The binder covered a largely helical patch of large ribosomal subunit protein uL22, where methionines and other nonpolar side chains lay among polar and charged residues, with loops at the edges. It was a 67-residue minibinder that met this surface with its second and third helices and adjoining loops.

Target sequence: MENKTAKAYLRYVRISPRKVQIVCDLIRGKDAGTAMAILMQTHKSASEPLQKLLKSAVANAENNFGMDPSKLVVSEVFATPGPILKRMMPRAQGRAYRINKRTSHVTLAVTEKA

Starting binder sequence: SRRFFRRLRRIFRSMENSEQGYFIYRILERMSKEEAKEQLRTILEILERSGKYSKRHINDLKELLQQ

Structure prediction before any mutation:
């Protein structure tokens, strides 16, 4: 009963949940240092948001709960669907069509290991 | 151990993506030298495989691991 967990959230990310989840899978279960290194070398749109989210979660763990950053692992990281941004684009043929931009809400939790 | 972590800090601060490198340094500095070296080996392999980081910085980290 001594598992300490701190979370951070990033809402309204303009990247589809599927694209975010692919990068989430790369870092799930990794210690915080290794997770950052993976993100630094990952050439995906979700990499930068997840780097910010990881930093926030570790800062929350240290500042709010006194956790040791060197003992933190990414215990949970996932994306859920946010709003779909729907726009109508005029076309030269007089016909409009819909452009849908998916968004995500991303959660990252770090847990202090023994 | 003091020289090890000072050199490590310098290398990460000079690398591309230095903000993220400093984040890693701050985690490693909380460890013993032996623990930090073990995790650094894993991190270095990841960074080297990417091809993104200068050969000089990668070699500096490799030299540090051998001390």
């Amino acid at each position: 009963m001594e598992n300490k967990t701190a979370k951070a959230y990033l809402r309204y990310v303009r990247i589809s949940p599927r694209k975010v989840q692919i990068v989430c899978d790369l870092i799930r279960g990794k210690d915080a240092g290794t997770a950052m290194a993976i993100l630094m070398q990952t050439h995906k749109s979700a990499s930068e948001p997840l780097q910010k989210l990881l930093k926030s979660a570790v800062a929350n763990a240290e500042n709010n709960f006194g956790m040791d950053p060197s003992k933190l692992v990414v215990s949970e990281v996932f994306a859920t669907p946010g709003p779909i941004l729907k726009r109508m684009m005029p076309r030269a043929q007089g016909r409009a069509y819909r452009i849908n931009k998916r968004t995500s809400h991303v959660t990252l939790a770090v847990t202090e290991k023994a | 151990s003091r020289r090890f972590f000072r050199r490590l800090r310098r290398i990460f601060r000079s690398m591309e993506n230095s903000e993220q490198g400093y984040f890693i340094y701050r985690i490693l500095e909380r460890m013993s030298k032996e623990e930090a070296k073990e995790q650094l080996r894993t991190i270095l392999e990841i960074l080297e495989r990417s091809g993104k980081y200068s050969k000089r910085h990668i070699n500096d980290l490799k030299e540090l691991l051998q001390q």

At the start, binder helix 2 lay across target Met36 and its neighbours, while helix 3 rested near target Ala37 and Gln41. All structures and outcomes here were computed, and no affinity was measured. Each swap was made in the running best, initially the starting binder, and was kept only where stated.

## Variant 1: M31Q

M31Q left the score essentially unchanged. In the loop after binder helix 2, glutamine rested against target Ser70 as methionine had, suggesting that this contact did not require a nonpolar side chain.

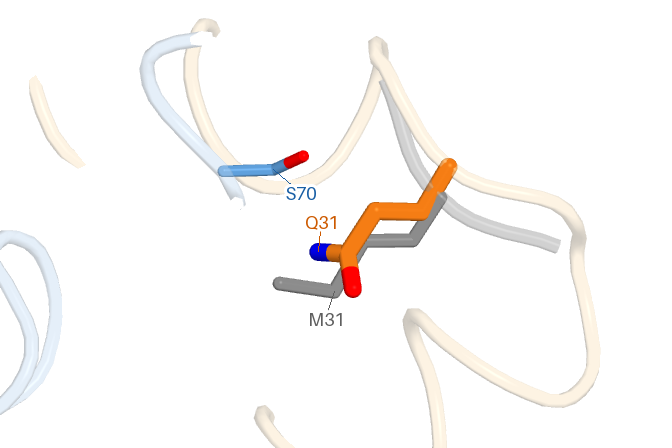
M31Q beside target Ser70, with the old side chain in gray, the new one in orange and the target in blue. Throughout, dashed lines are the polar contacts of just the one model drawn; the text goes by what most predictions agree on, which may be fewer bonds.

## Variant 2: Q39E

Q39E, in helix 3, gave a predicted gain and became the running best. Binder Gln39 had hydrogen-bonded to target Asp31, whereas glutamate bonded to the backbone and side chain of target Thr34. A carboxylate is a good acceptor, and these bonds may have outweighed its closeness to the like-charged Asp31. Binder Asn17 also gained a hydrogen bond to the backbone of target Met40, and binder Ile24 reached target Gly33.

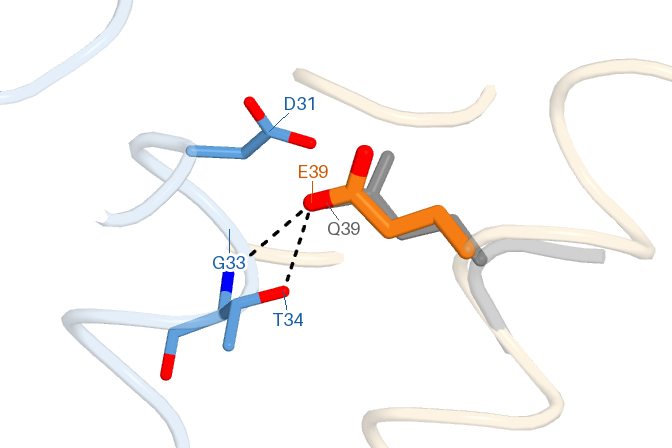
Q39E with target Asp31, Gly33 and Thr34.

## Variant 3: Q20N

Q20N, in helix 2, was expected neither to help nor to hurt. The shorter amide still lay against target Met36 and Met40 and hydrogen-bonded to Gln51, and it added a bond to Lys55. Binder Asn17 traded its hydrogen bond to target Met40 for simple packing. Either amide apparently suited position 20.

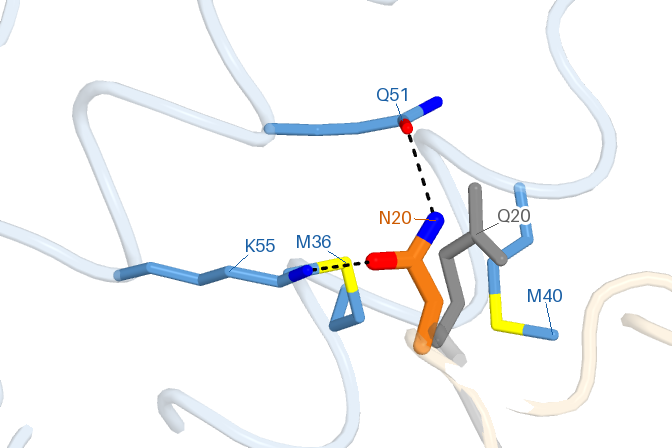
Q20N among target Met36, Met40, Gln51 and Lys55.

## Variant 4: K52L

K52L, in the loop after helix 3, scored about level with the running best. Lysine had leaned on target His43, and leucine touched Gln41 as well. The binder's Asn17 hydrogen bond and its Ile24 contact with target Gly33 both lapsed, so losing them did not necessarily lower the score.

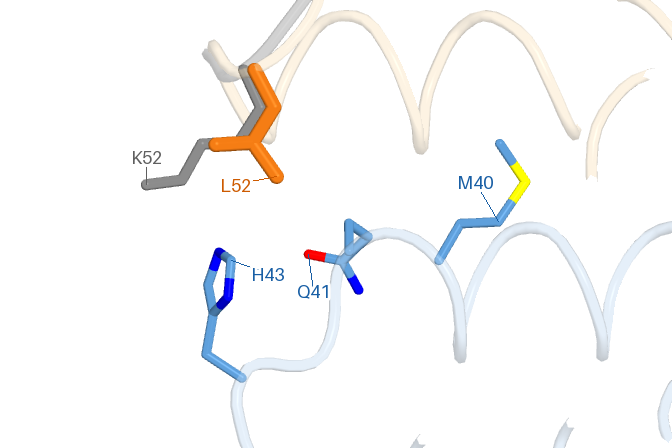
K52L near target Met40, Gln41 and His43.

## Variant 5: Y53L

Y53L, in the same loop, brought a predicted loss. Binder Tyr53 had lain against target Met40, but leucine made no lasting contact with the target. Aromatic rings pair well with methionine, and leucine probably lacked the reach to substitute.

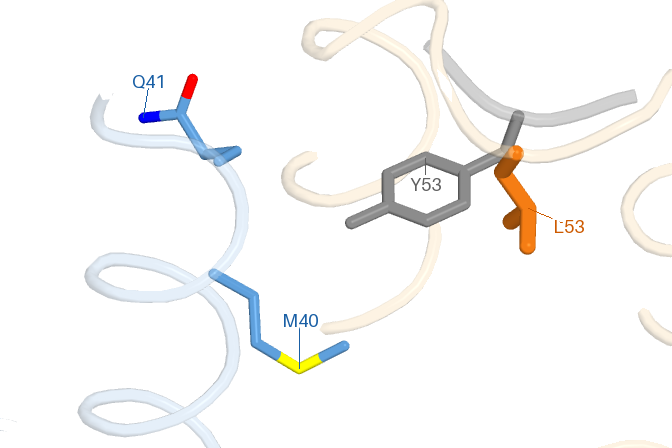
Y53L with target Met40 and Gln41.

## Variant 6: Q20I

Q20I was far inferior by the score. Isoleucine still touched target Met36, Met40 and Gln51 but could not hydrogen-bond to Gln51. Nearby, binder Glu19 lost its salt bridge to target Lys55, and binder Phe23 parted from target Leu54. Since asparagine had been tolerated, the missing amide was a likely cause, perhaps compounded by isoleucine's branched shape.

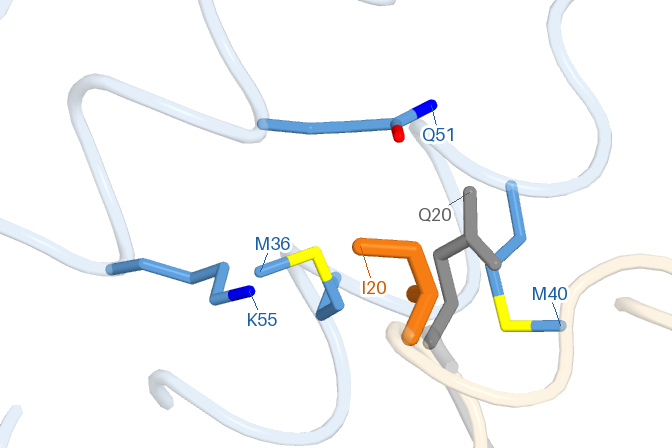
Q20I among target Met36, Met40, Gln51 and Lys55.

## Variant 7: I46R

I46R, in helix 3, was expected to hurt. Arginine met target Ala37, Ile38 and Gln41 just as isoleucine had, so its partners alone did not explain the result. Elsewhere, binder Ile24 left target Gly33 and Ala37, although binder Arg26 gained a salt bridge to target Glu62. A flexible, charged side chain may have fitted this mostly nonpolar spot less well.

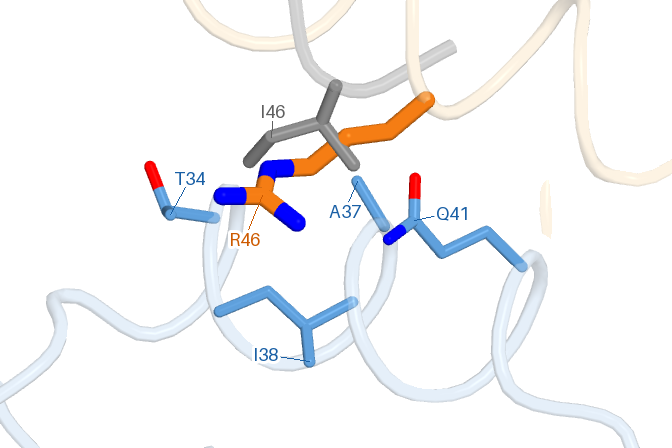
I46R with target Thr34, Ala37, Ile38 and Gln41.

## Variant 8: E19I

With E19I, in helix 2, the design was inferior by the score. Binder Glu19 had formed a salt bridge with target Lys55, which isoleucine only grazed. No other contact changed, pointing to the lost charge pair as the cause.

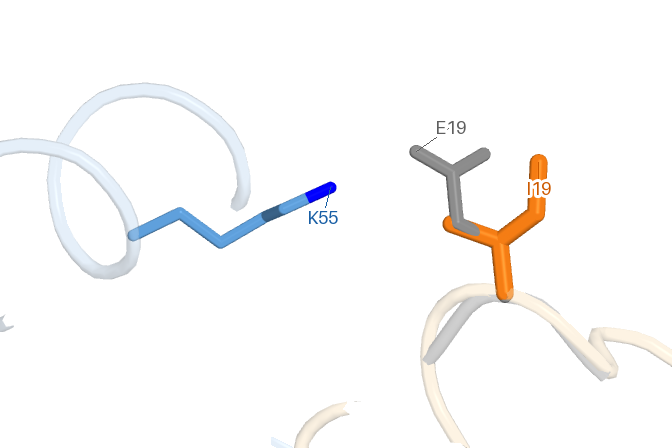
E19I beside target Lys55.

## Variant 9: T42N

T42N, in helix 3, produced a predicted loss. Threonine had only brushed target Thr34, and asparagine found no consistent partner. Small shifts followed elsewhere, including binder Glu39 no longer resting on target Asp31, but the contacts offered no clear explanation.

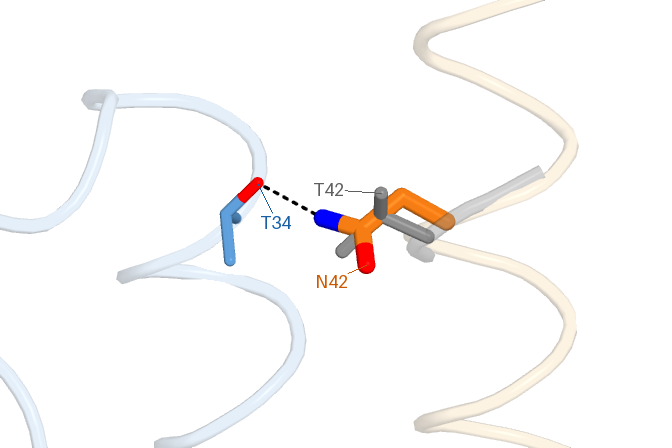
T42N beside target Thr34.

## Variant 10: K52H

K52H was inferior to the running best by the score. Histidine kept lysine's contact with target His43 and added a hydrogen bond to it, while binder Asn17 lost its bond to target Met40. That bond had also lapsed in neutral variants, so the cause remained unclear.

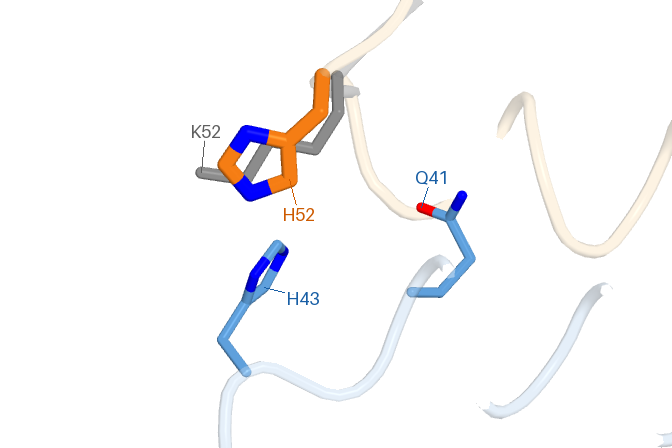
K52H with target Gln41 and His43.

## Variant 11: K52Q

K52Q was expected to help, and it joined Q39E in the running best. Where lysine had only leaned on target His43, glutamine lay against both Gln41 and His43, hydrogen-bonding to the Gln41 backbone and to His43. Binder Asn17 kept its bond to target Met40 and now packed there too. Neither leucine nor histidine had bonded to the Gln41 backbone or preserved the Asn17 bond, so either feature may have set glutamine apart.

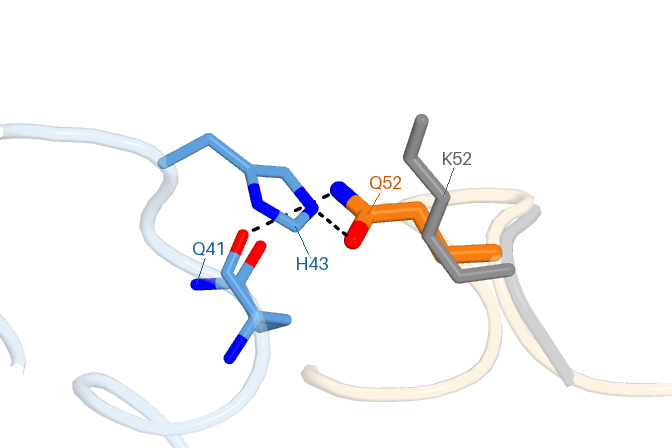
K52Q with target Gln41 and His43.

## Variant 12: G21K

G21K, in helix 2, caused a large predicted loss. Glycine had made only glancing contact with target Met40, and with lysine the binder could not be placed reliably on the target. There may have been no room for a long, charged side chain, though the uncertain structure could not confirm this.

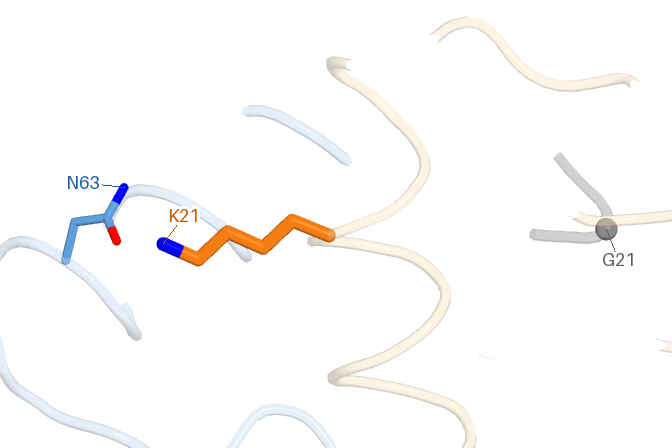
G21K laid onto the earlier design's pose, with target Asn63.

## Variant 13: F23S

F23S, also in helix 2, was expected to hurt severely. Binder Phe23 had nestled among target Met36, Leu54, Lys55 and Val58, whereas the serine variant yielded no trustworthy arrangement of the complex. The ring probably served as a hydrophobic anchor that a small, polar side chain could not replace.

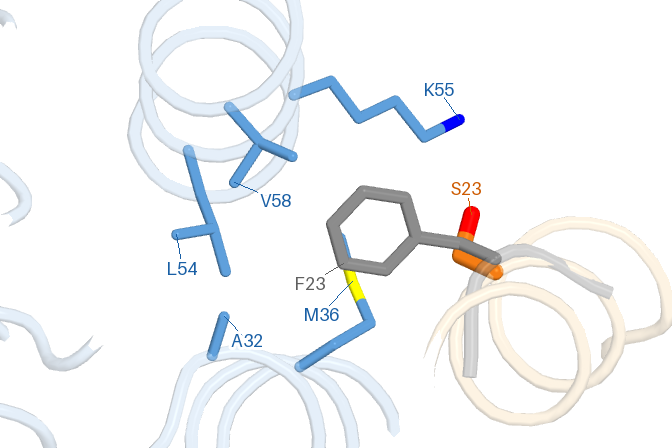
F23S laid onto the earlier design's pose, with target Ala32, Met36, Leu54, Lys55 and Val58.

## Variant 14: M31V

M31V proved far inferior by the score. Valine scarcely reached target Ser70, on which methionine had rested, and the binder also lost some packing at Asn17, Ile24 and Glu39. Given that glutamine had been tolerated, this loop position seemed to need length, or freedom from branching near the backbone, more than hydrophobicity.

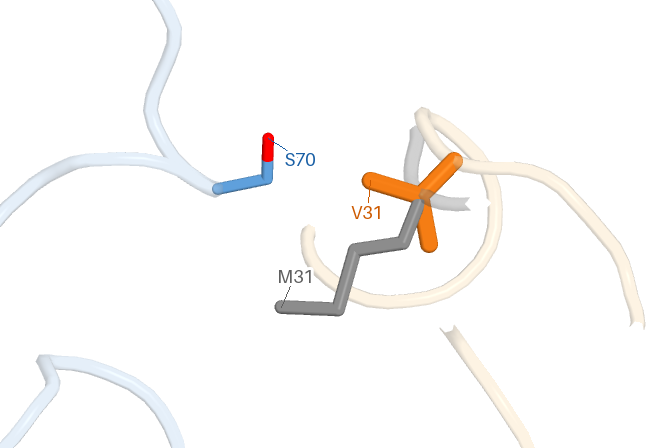
M31V beside target Ser70.

## Variant 15: I46A

For I46A, the predicted loss was large. Alanine still touched target Ala37 and Ile38 but fell short of Gln41. Binder Asn17 and Gln52 lost their hydrogen bonds to the target backbone, and binder Leu47 left target Met40. Together with I46R, this suggested that nonpolar bulk at position 46 helped seat the surrounding interface.

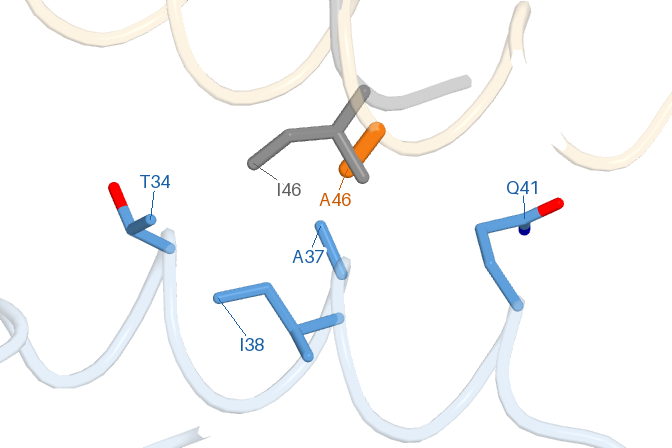
I46A with target Thr34, Ala37, Ile38 and Gln41.

## Variant 16: F23W

F23W was superior by the score and entered the running best. Tryptophan retained phenylalanine's contacts with target Met36, Leu54, Lys55 and Val58 and extended to Ala32. Binder Glu39 gained a hydrogen bond to the backbone of target Gly33, while binder Tyr53 lost one to that of Met40. The larger ring plausibly filled the hydrophobic site more fully, consistent with the loss seen for serine.

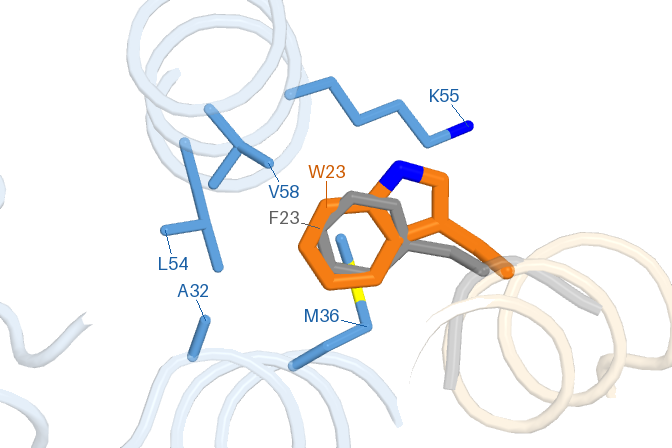
F23W among target Ala32, Met36, Leu54, Lys55 and Val58.

## The resulting design

The best design overall carried F23W/Q39E/K52Q and was far superior to the starting binder by the score, with a confidently predicted interface.

Final binder sequence: SRRFFRRLRRIFRSMENSEQGYWIYRILERMSKEEAKEELRTILEILERSGQYSKRHINDLKELLQQ

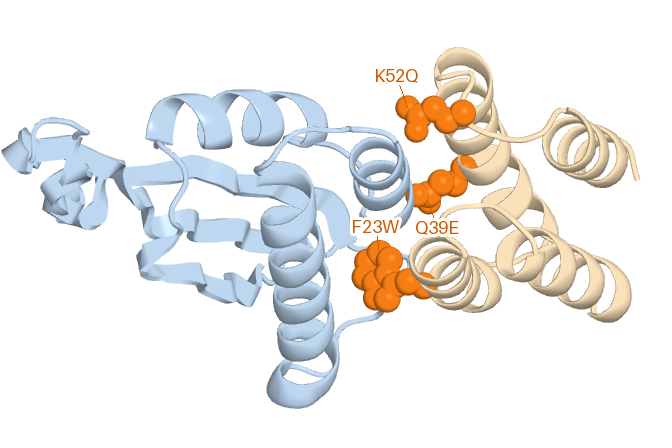
The whole final complex, with the target in pale blue, the binder in pale orange and the side chains of F23W/Q39E/K52Q as orange spheres.

## What the target favored

The predictions favored a hydrophobic centre, with a large aromatic at binder position 23 against target Met36, Leu54 and Val58, a bulky nonpolar residue at 46 against target Ile38 and Gln41, and tyrosine at 53 on target Met40. Binder Ile24, Ile27, Ile43 and Leu47 added packing, and Arg30 paired with target Glu62 and Asp68, but these positions were never varied.

Around that centre, the predictions favored specific polar side chains on the binder: glutamate at 19 for target Lys55, an amide at 20 for target Gln51, glutamate at 39 for target Gly33 and Thr34, and glutamine at 52 for target Gln41 and His43. Position 31 did best with a long side chain, either methionine or glutamine, reaching target Ser70.

They disfavored smaller side chains at binder positions 23, 31, 46 and 53, isoleucine at 19 or 20, lysine in place of Gly21, asparagine at 42, arginine at 46 and histidine at 52. An added contact alone did not ensure a predicted gain: the retained swaps either enlarged the aromatic anchor or hydrogen-bonded to both backbone and side-chain groups of the target.